Minibinder variants against a RelE/ParE family toxin

The target was a bacterial RelE/ParE family toxin from a type II toxin-antitoxin system, possibly a single domain of the protein. Its binding site combined an exposed strand edge with a helical face whose hydrophobic side chains were bordered by charged ones.

Target sequence: MLKLNLSRDALDFLKSLPGKQYKQVVGTLFKLLELPEPHDSQPLKGYSYRRVDIGEYRIVYSVQEDELRIPLIGKRNDDDVYKRLERKEN

Starting minibinder, 76 residues: PKVILHIKKENIEEQLEAVYKQAVKEIGLTNEDDKETVSFFVNIAEDFFKMNGSKIFFESWIDSNGEEIVQEFILN

The two are predicted to dock like this:
Amino acid sequence: MLKLNLSRDALDFLKSLPGKQYKQVVGTLFKLLELPEPHDSQPLKGYSYRRVDIGEYRIVYSVQEDELRIPLIGKRNDDDVYKRLERKEN
Amino acid sequence: PKVILHIKKENIEEQLEAVYKQAVKEIGLTNEDDKETVSFFVNIAEDFFKMNGSKIFFESWIDSNGEEIVQEFILN
């Protein structure tokens, strides 16, 4: 099982979620720790990251060594996800 | 720094405050946002043990001073 590594941005997003949405997103994170490439995981075009969607939210992640690294969690239909991710890469 | 936190299988919720205080003390955190991050990860660990069969939950993050914090939760 992978080790969890949440960025500060991802942590802050989780803290902002109502309890039901928090549980949905966190539950998906736990599934990724066990199976990091589920059938609904998609590569993120132009990046080495992958993404999974849960409800209206998107988890952007990568697997490096024994870690599941989560640089960003945001709204699924928000183009700002790529802009925020690009800023982190720079 | 690394801290290892033991949680008894019974009465997990009653232990969370003590686990949080132990982590903050052993790591030596003084910044309130860092302390809040520890508290949040303690809650995540509780949820992990309730939803997962594993007895170990490992996590890491970077504090306000740029130092890596490693937290290992062990369910006994």

Every structure and outcome described here was computed rather than measured.

In the starting model, binder helix 2 laid F40, F41, I44, F48 and M51 against a surface that included target L11, Y22 and F30. Binder strand 2 paired with the target's strand at L4. Each variant was made from the current lead, initially this design, and compared with it.

S60N, in binder strand 2, ranked far worse. The serine had made a backbone hydrogen bond with target L4 and another hydrogen bond to N5. The asparagine variant could not be placed reliably, so crowding at the strand pairing was only a possible cause.

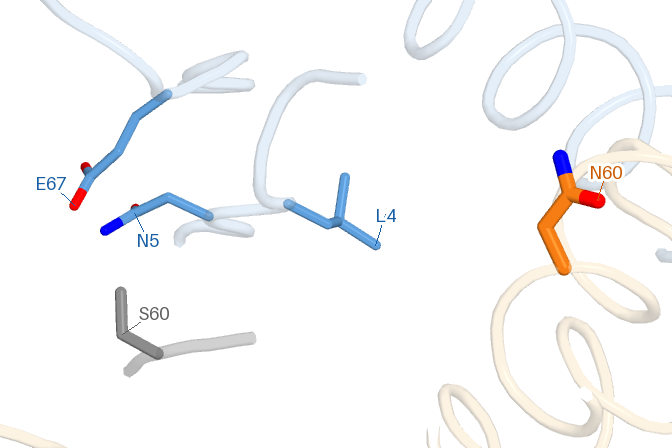
S60N overlaid on the earlier pose, with the old side chain gray, the new one orange, and target L4, N5 and E67 blue. The close-ups each come from a single predicted structure, whose polar contacts are dashed; only those that persist from model to model count as bonds in the text.

S60Y also ranked far lower, and its binding mode was uncertain. Tyrosine kept a hydroxyl but carried it on a large ring, probably too far out to reproduce serine's bond to target N5.

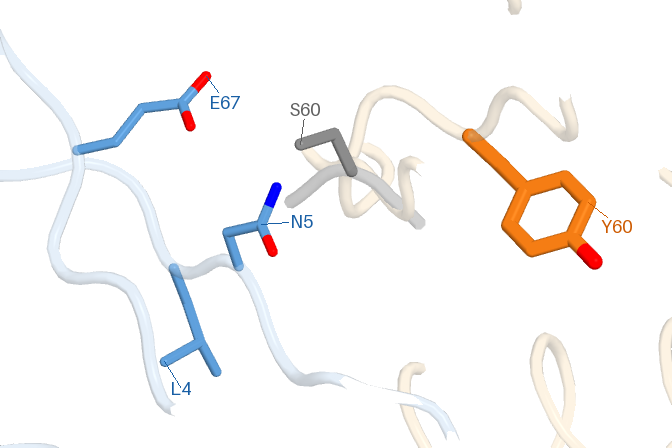
S60Y overlaid on the earlier pose beside target L4, N5 and E67.

S60Q was likewise predicted to be very damaging. Even this flexible polar side chain gave no dependable complex, suggesting that small size mattered beside target L4 and N5.

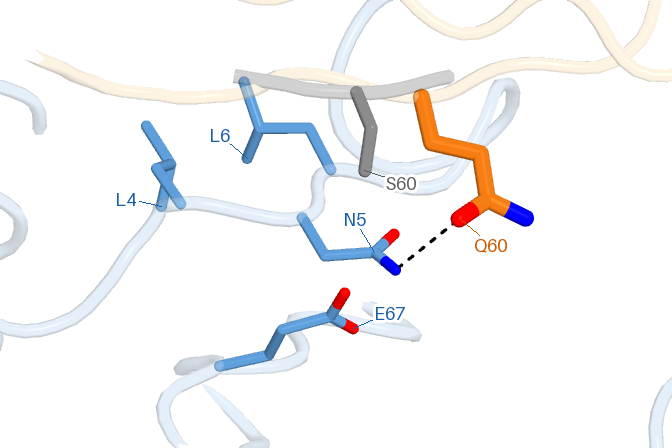
S60Q with target L4, N5, L6 and E67.

D34R and E36D, together in binder helix 2, ranked much worse. D34 had only grazed target R8, while E36 had formed a salt bridge with target K15. Arginine might have repelled R8, and the shorter aspartate might have fallen short of K15, but the model was too uncertain to show either effect.

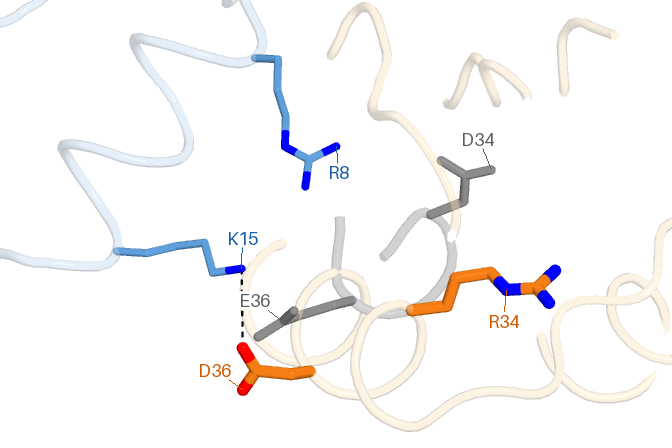
D34R and E36D with target R8 and K15.

Combining D34Y with F40E in the same helix gave a far lower rank. F40 had rested against target L11, L14, K15 and Y22, and no trustworthy arrangement emerged for the variant. Putting a charge in that largely hydrophobic patch was a plausible cost, although D34Y could have contributed.

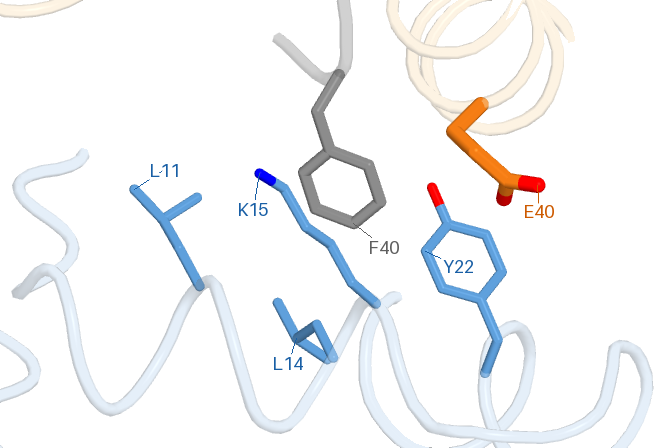
F40E overlaid on the earlier pose among target L11, L14, K15 and Y22.

D47M, further along helix 2, was predicted to be tolerated, ranking about the same. Aspartate had hydrogen-bonded to target Y22 and touched F30, whereas methionine lay against Y22, K23, V26 and F30. Broader packing may have offset the lost polar bond. The change was not kept.

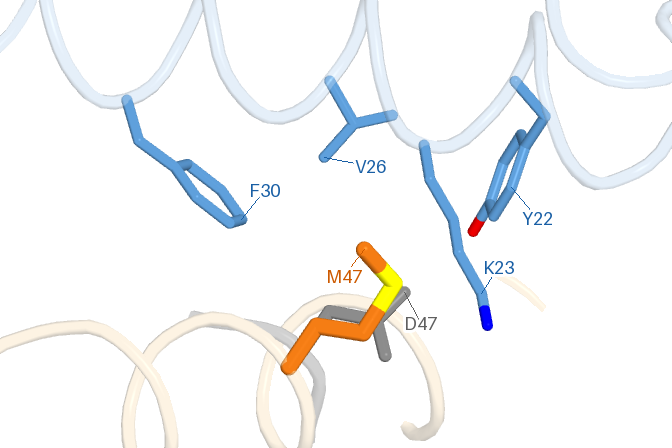
D47M with target Y22, K23, V26 and F30.

The neighbouring change F48T ranked worse. The phenylalanine had covered target M1, F30 and L33, a span probably beyond a small, partly polar threonine. The variant's own contacts could not be assigned with confidence.

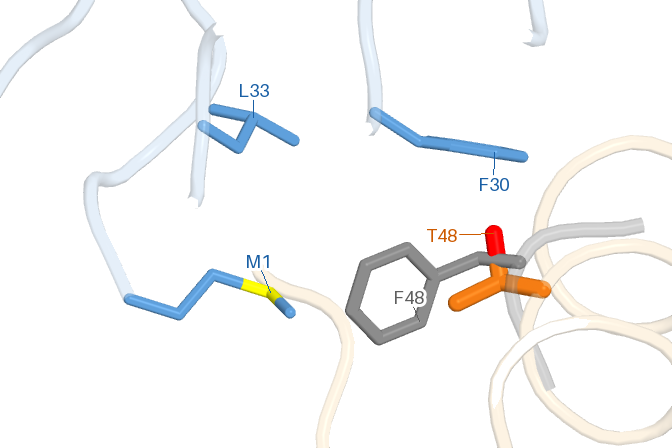
F48T with target M1, F30 and L33.

I44K, in helix 2, was predicted to be severely damaging. Isoleucine had sat against target F30, and lysine left the binder without a convincing placement. The likely difficulty was burying a charge on a nonpolar face.

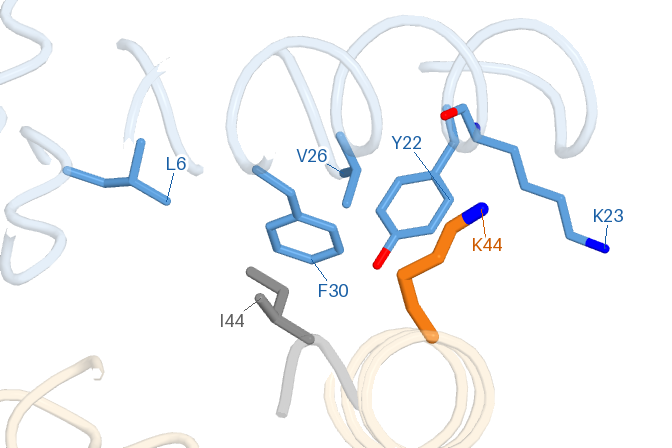
I44K overlaid on the earlier pose near target L6, Y22, K23, V26 and F30.

E59V, in strand 2, ranked far better and became the current lead. Glutamate had scarcely reached target L4, but valine packed against it. Binder S60 added backbone hydrogen bonding with target L6, and binder W61 met target L11. Valine is hydrophobic and favors strands, so it plausibly both covered L4 and helped extend the pairing. Elsewhere, binder T37 switched its hydrogen bond from target R8 to K15, binder D47 lost its bond to target Y22, and binder E68 no longer lay near the like charge of target E67.

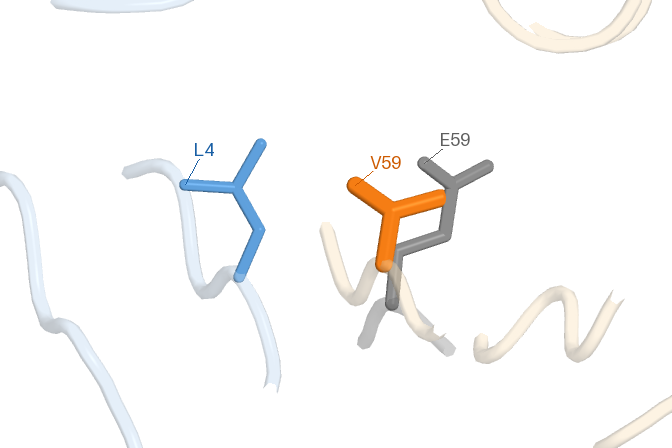
E59V with target L4.

F40M, added to that lead, ranked higher and was carried forward. Methionine kept the contacts with target K15 and Y22 but gave up L11 and L14, while binder I44 gained target Y22 and V26. A flexible chain in place of the rigid ring may have let helix 2 settle more favorably.

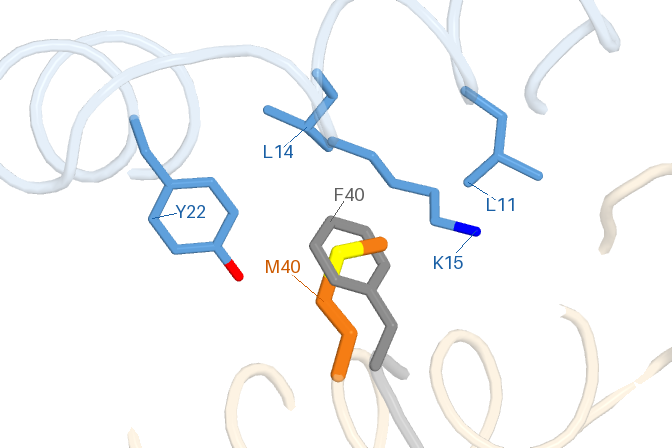
F40M with target L11, L14, K15 and Y22.

S54V, in a binder loop, ranked far below the current lead. Serine had only brushed target M1, and the variant had no reliable placement, so the contacts did not explain the drop. The loop's shape may have been poorly suited to valine.

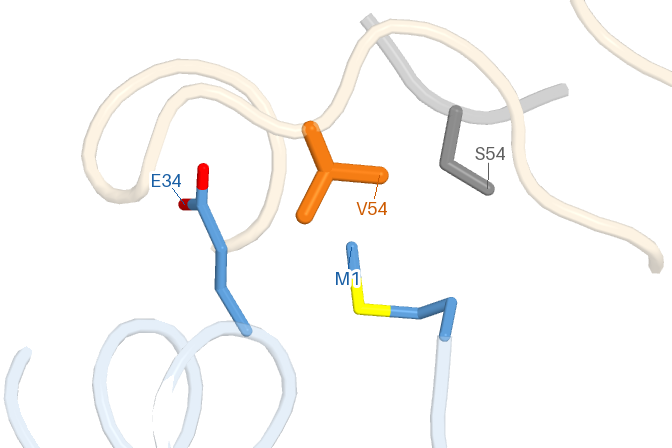
S54V overlaid on the earlier pose near target M1 and E34.

F57Q, in strand 2, ranked much worse. In the current lead the ring had packed against target L33, whereas glutamine made only glancing contact with M1 and L33. Binder D47 also lost target F30, and binder F48 lost target M1, suggesting that the ring had supported the surrounding hydrophobic cluster.

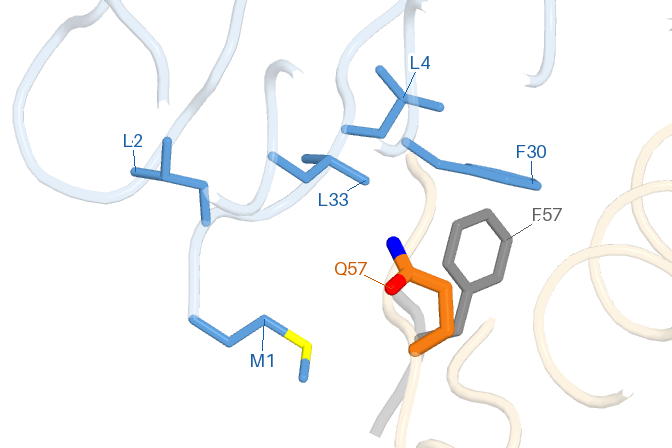
F57Q with target M1, L2, L4, F30 and L33.

At the next position, F58A ranked lower. Alanine retained both the contact with target K3 and the backbone bond with L4. It presumably covered less of the lysine's hydrocarbon stem, although shifts in helix 2, including the loss of binder I44's contact with target V26, could also have mattered.

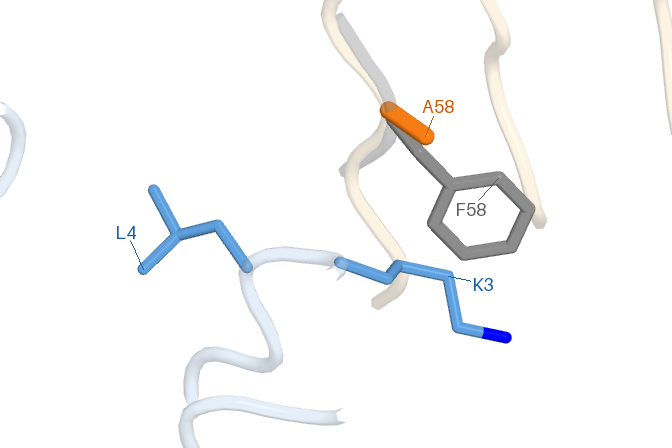
F58A with target K3 and L4.

M40V, in helix 2, was predicted to be strongly damaging. Methionine had reached target K15 and Y22, but valine reached only K15. Binder T37 lost target L11 and K15, and binder I44 lost target V26. Valine's short reach and lower helix preference were plausible causes, and new polar bonds from binder E36 and D47 apparently did not compensate.

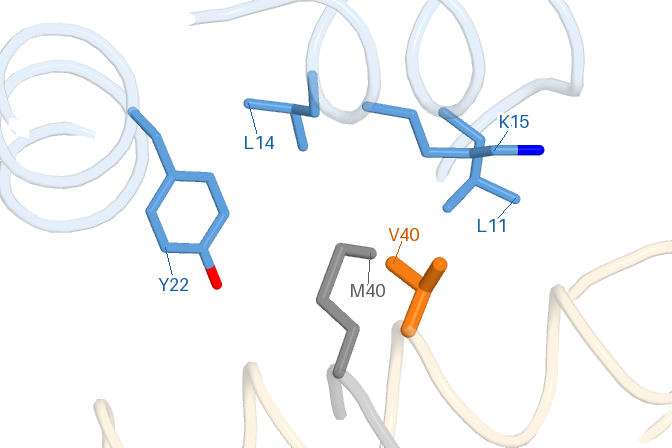
M40V with target L11, L14, K15 and Y22.

F41L with F48I, both in helix 2, ranked about level with the current lead and was not adopted. F41 had packed against target L6 and L11, while leucine only skimmed L6. Isoleucine at 48 preserved the contacts with target M1 and F30. Neither ring seemed essential when its replacement was hydrophobic, though opposing effects could have cancelled.

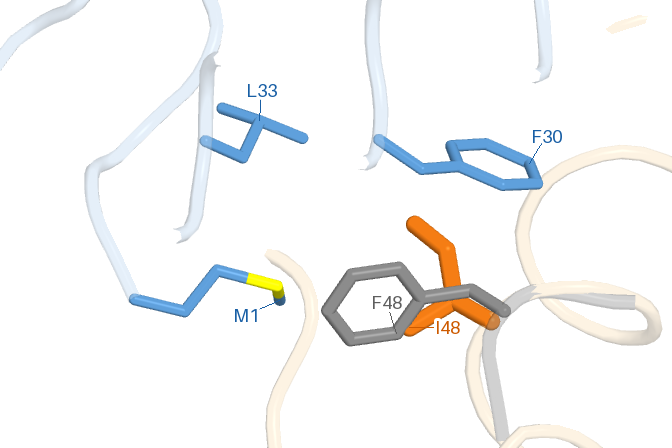
F48I with target M1, F30 and L33.

M40V paired with F58Q ranked worse. Valine again lacked the contact with target Y22, while glutamine kept the packing against target K3 and the backbone bond with L4. The drop was smaller than for M40V alone, so F58Q appeared to soften it, for reasons its own contacts did not reveal.

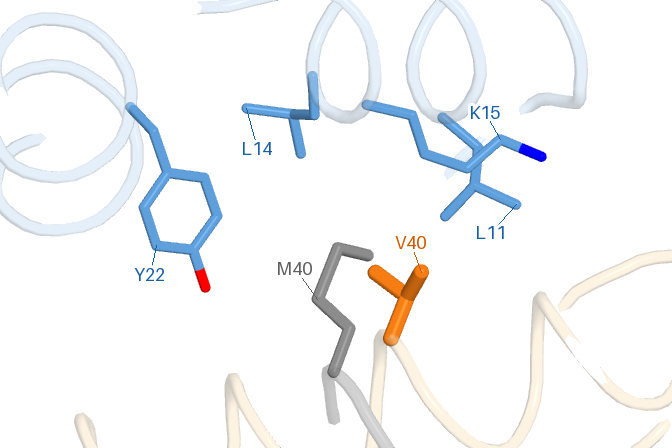
M40V in the paired variant, with target L11, L14, K15 and Y22.

S64D in a binder loop, together with E68S in strand 3, ranked far lower. Position 64 stayed at the fringe of target R8, and position 68 lost a marginal contact with target N5. Binder W61 came away from target L11, but these small differences did not clearly explain the result or single out either change.

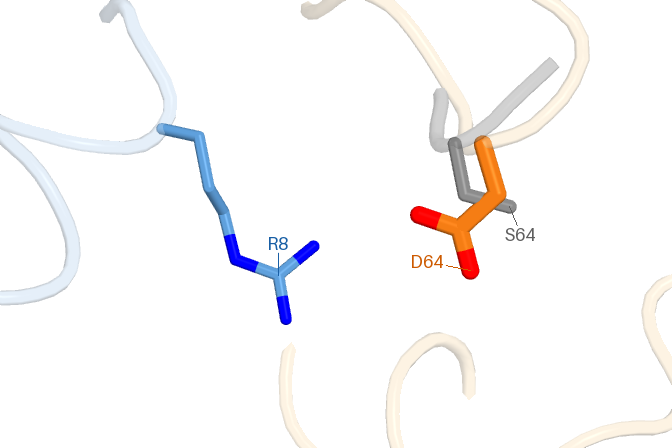
S64D near target R8, with the earlier binder overlaid on the new pose.

F41L with I44M, in helix 2, was predicted to be advantageous and became the current lead. Leucine touched target L6 and L11 more lightly than phenylalanine had, and methionine kept target V26 and F30 while losing Y22. The gains lay elsewhere: binder M40 reached target L14, binder F57 met target F30, and binder D47 formed a salt bridge with target K23. The pair may have improved the seating of the helix, but neither change was tested alone.

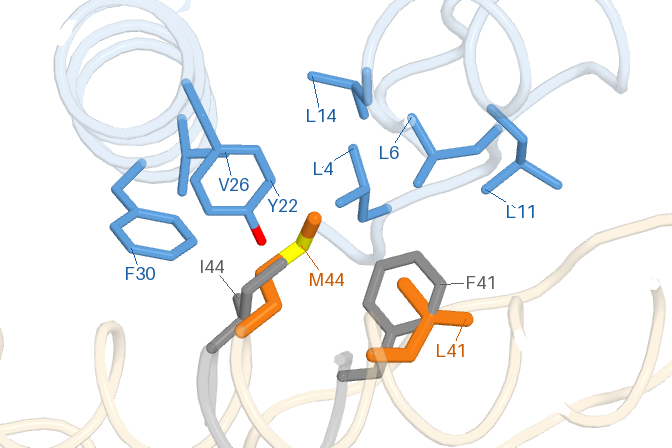
F41L and I44M with target L4, L6, L11, L14, Y22, V26 and F30.

That variant was the best overall, carrying F40M, F41L, I44M and E59V, and it ranked far better than the start.

Final sequence: PKVILHIKKENIEEQLEAVYKQAVKEIGLTNEDDKETVSMLVNMAEDFFKMNGSKIFFVSWIDSNGEEIVQEFILN

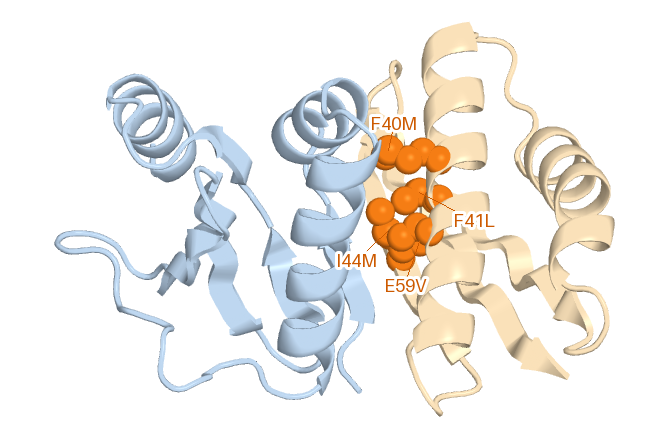
The final complex, with the target pale blue, the binder pale orange and the side chains that differed from the start as orange spheres.

Overall, the predictions favored a binder that paired a strand with target L4 and L6 and covered the adjoining hydrophobic face with a helix. On the binder strand, they favored phenylalanine at 57 and 58, hydrophobic valine over glutamate at 59, and a small serine at 60 bonded to target N5, with W61 resting against target L11. On the binder helix, they favored long, flexible methionine at 40 and sizeable nonpolar side chains at 41, 44 and 48, which did not have to be aromatic. At the rim of the final model, binder D33, D34 and D47 formed salt bridges with target K15, R8 and K23, respectively, although position 47 had also tolerated methionine.

The predictions disfavored larger residues at binder position 60, lysine at 44, valine at 40 or 54, threonine at 48, glutamine at 57 and alanine at 58. The pairs D34R with E36D, D34Y with F40E, and S64D with E68S also ranked far lower. Positions 54 and 59 showed that a residue with little modelled target contact could still move the ranking greatly in either direction.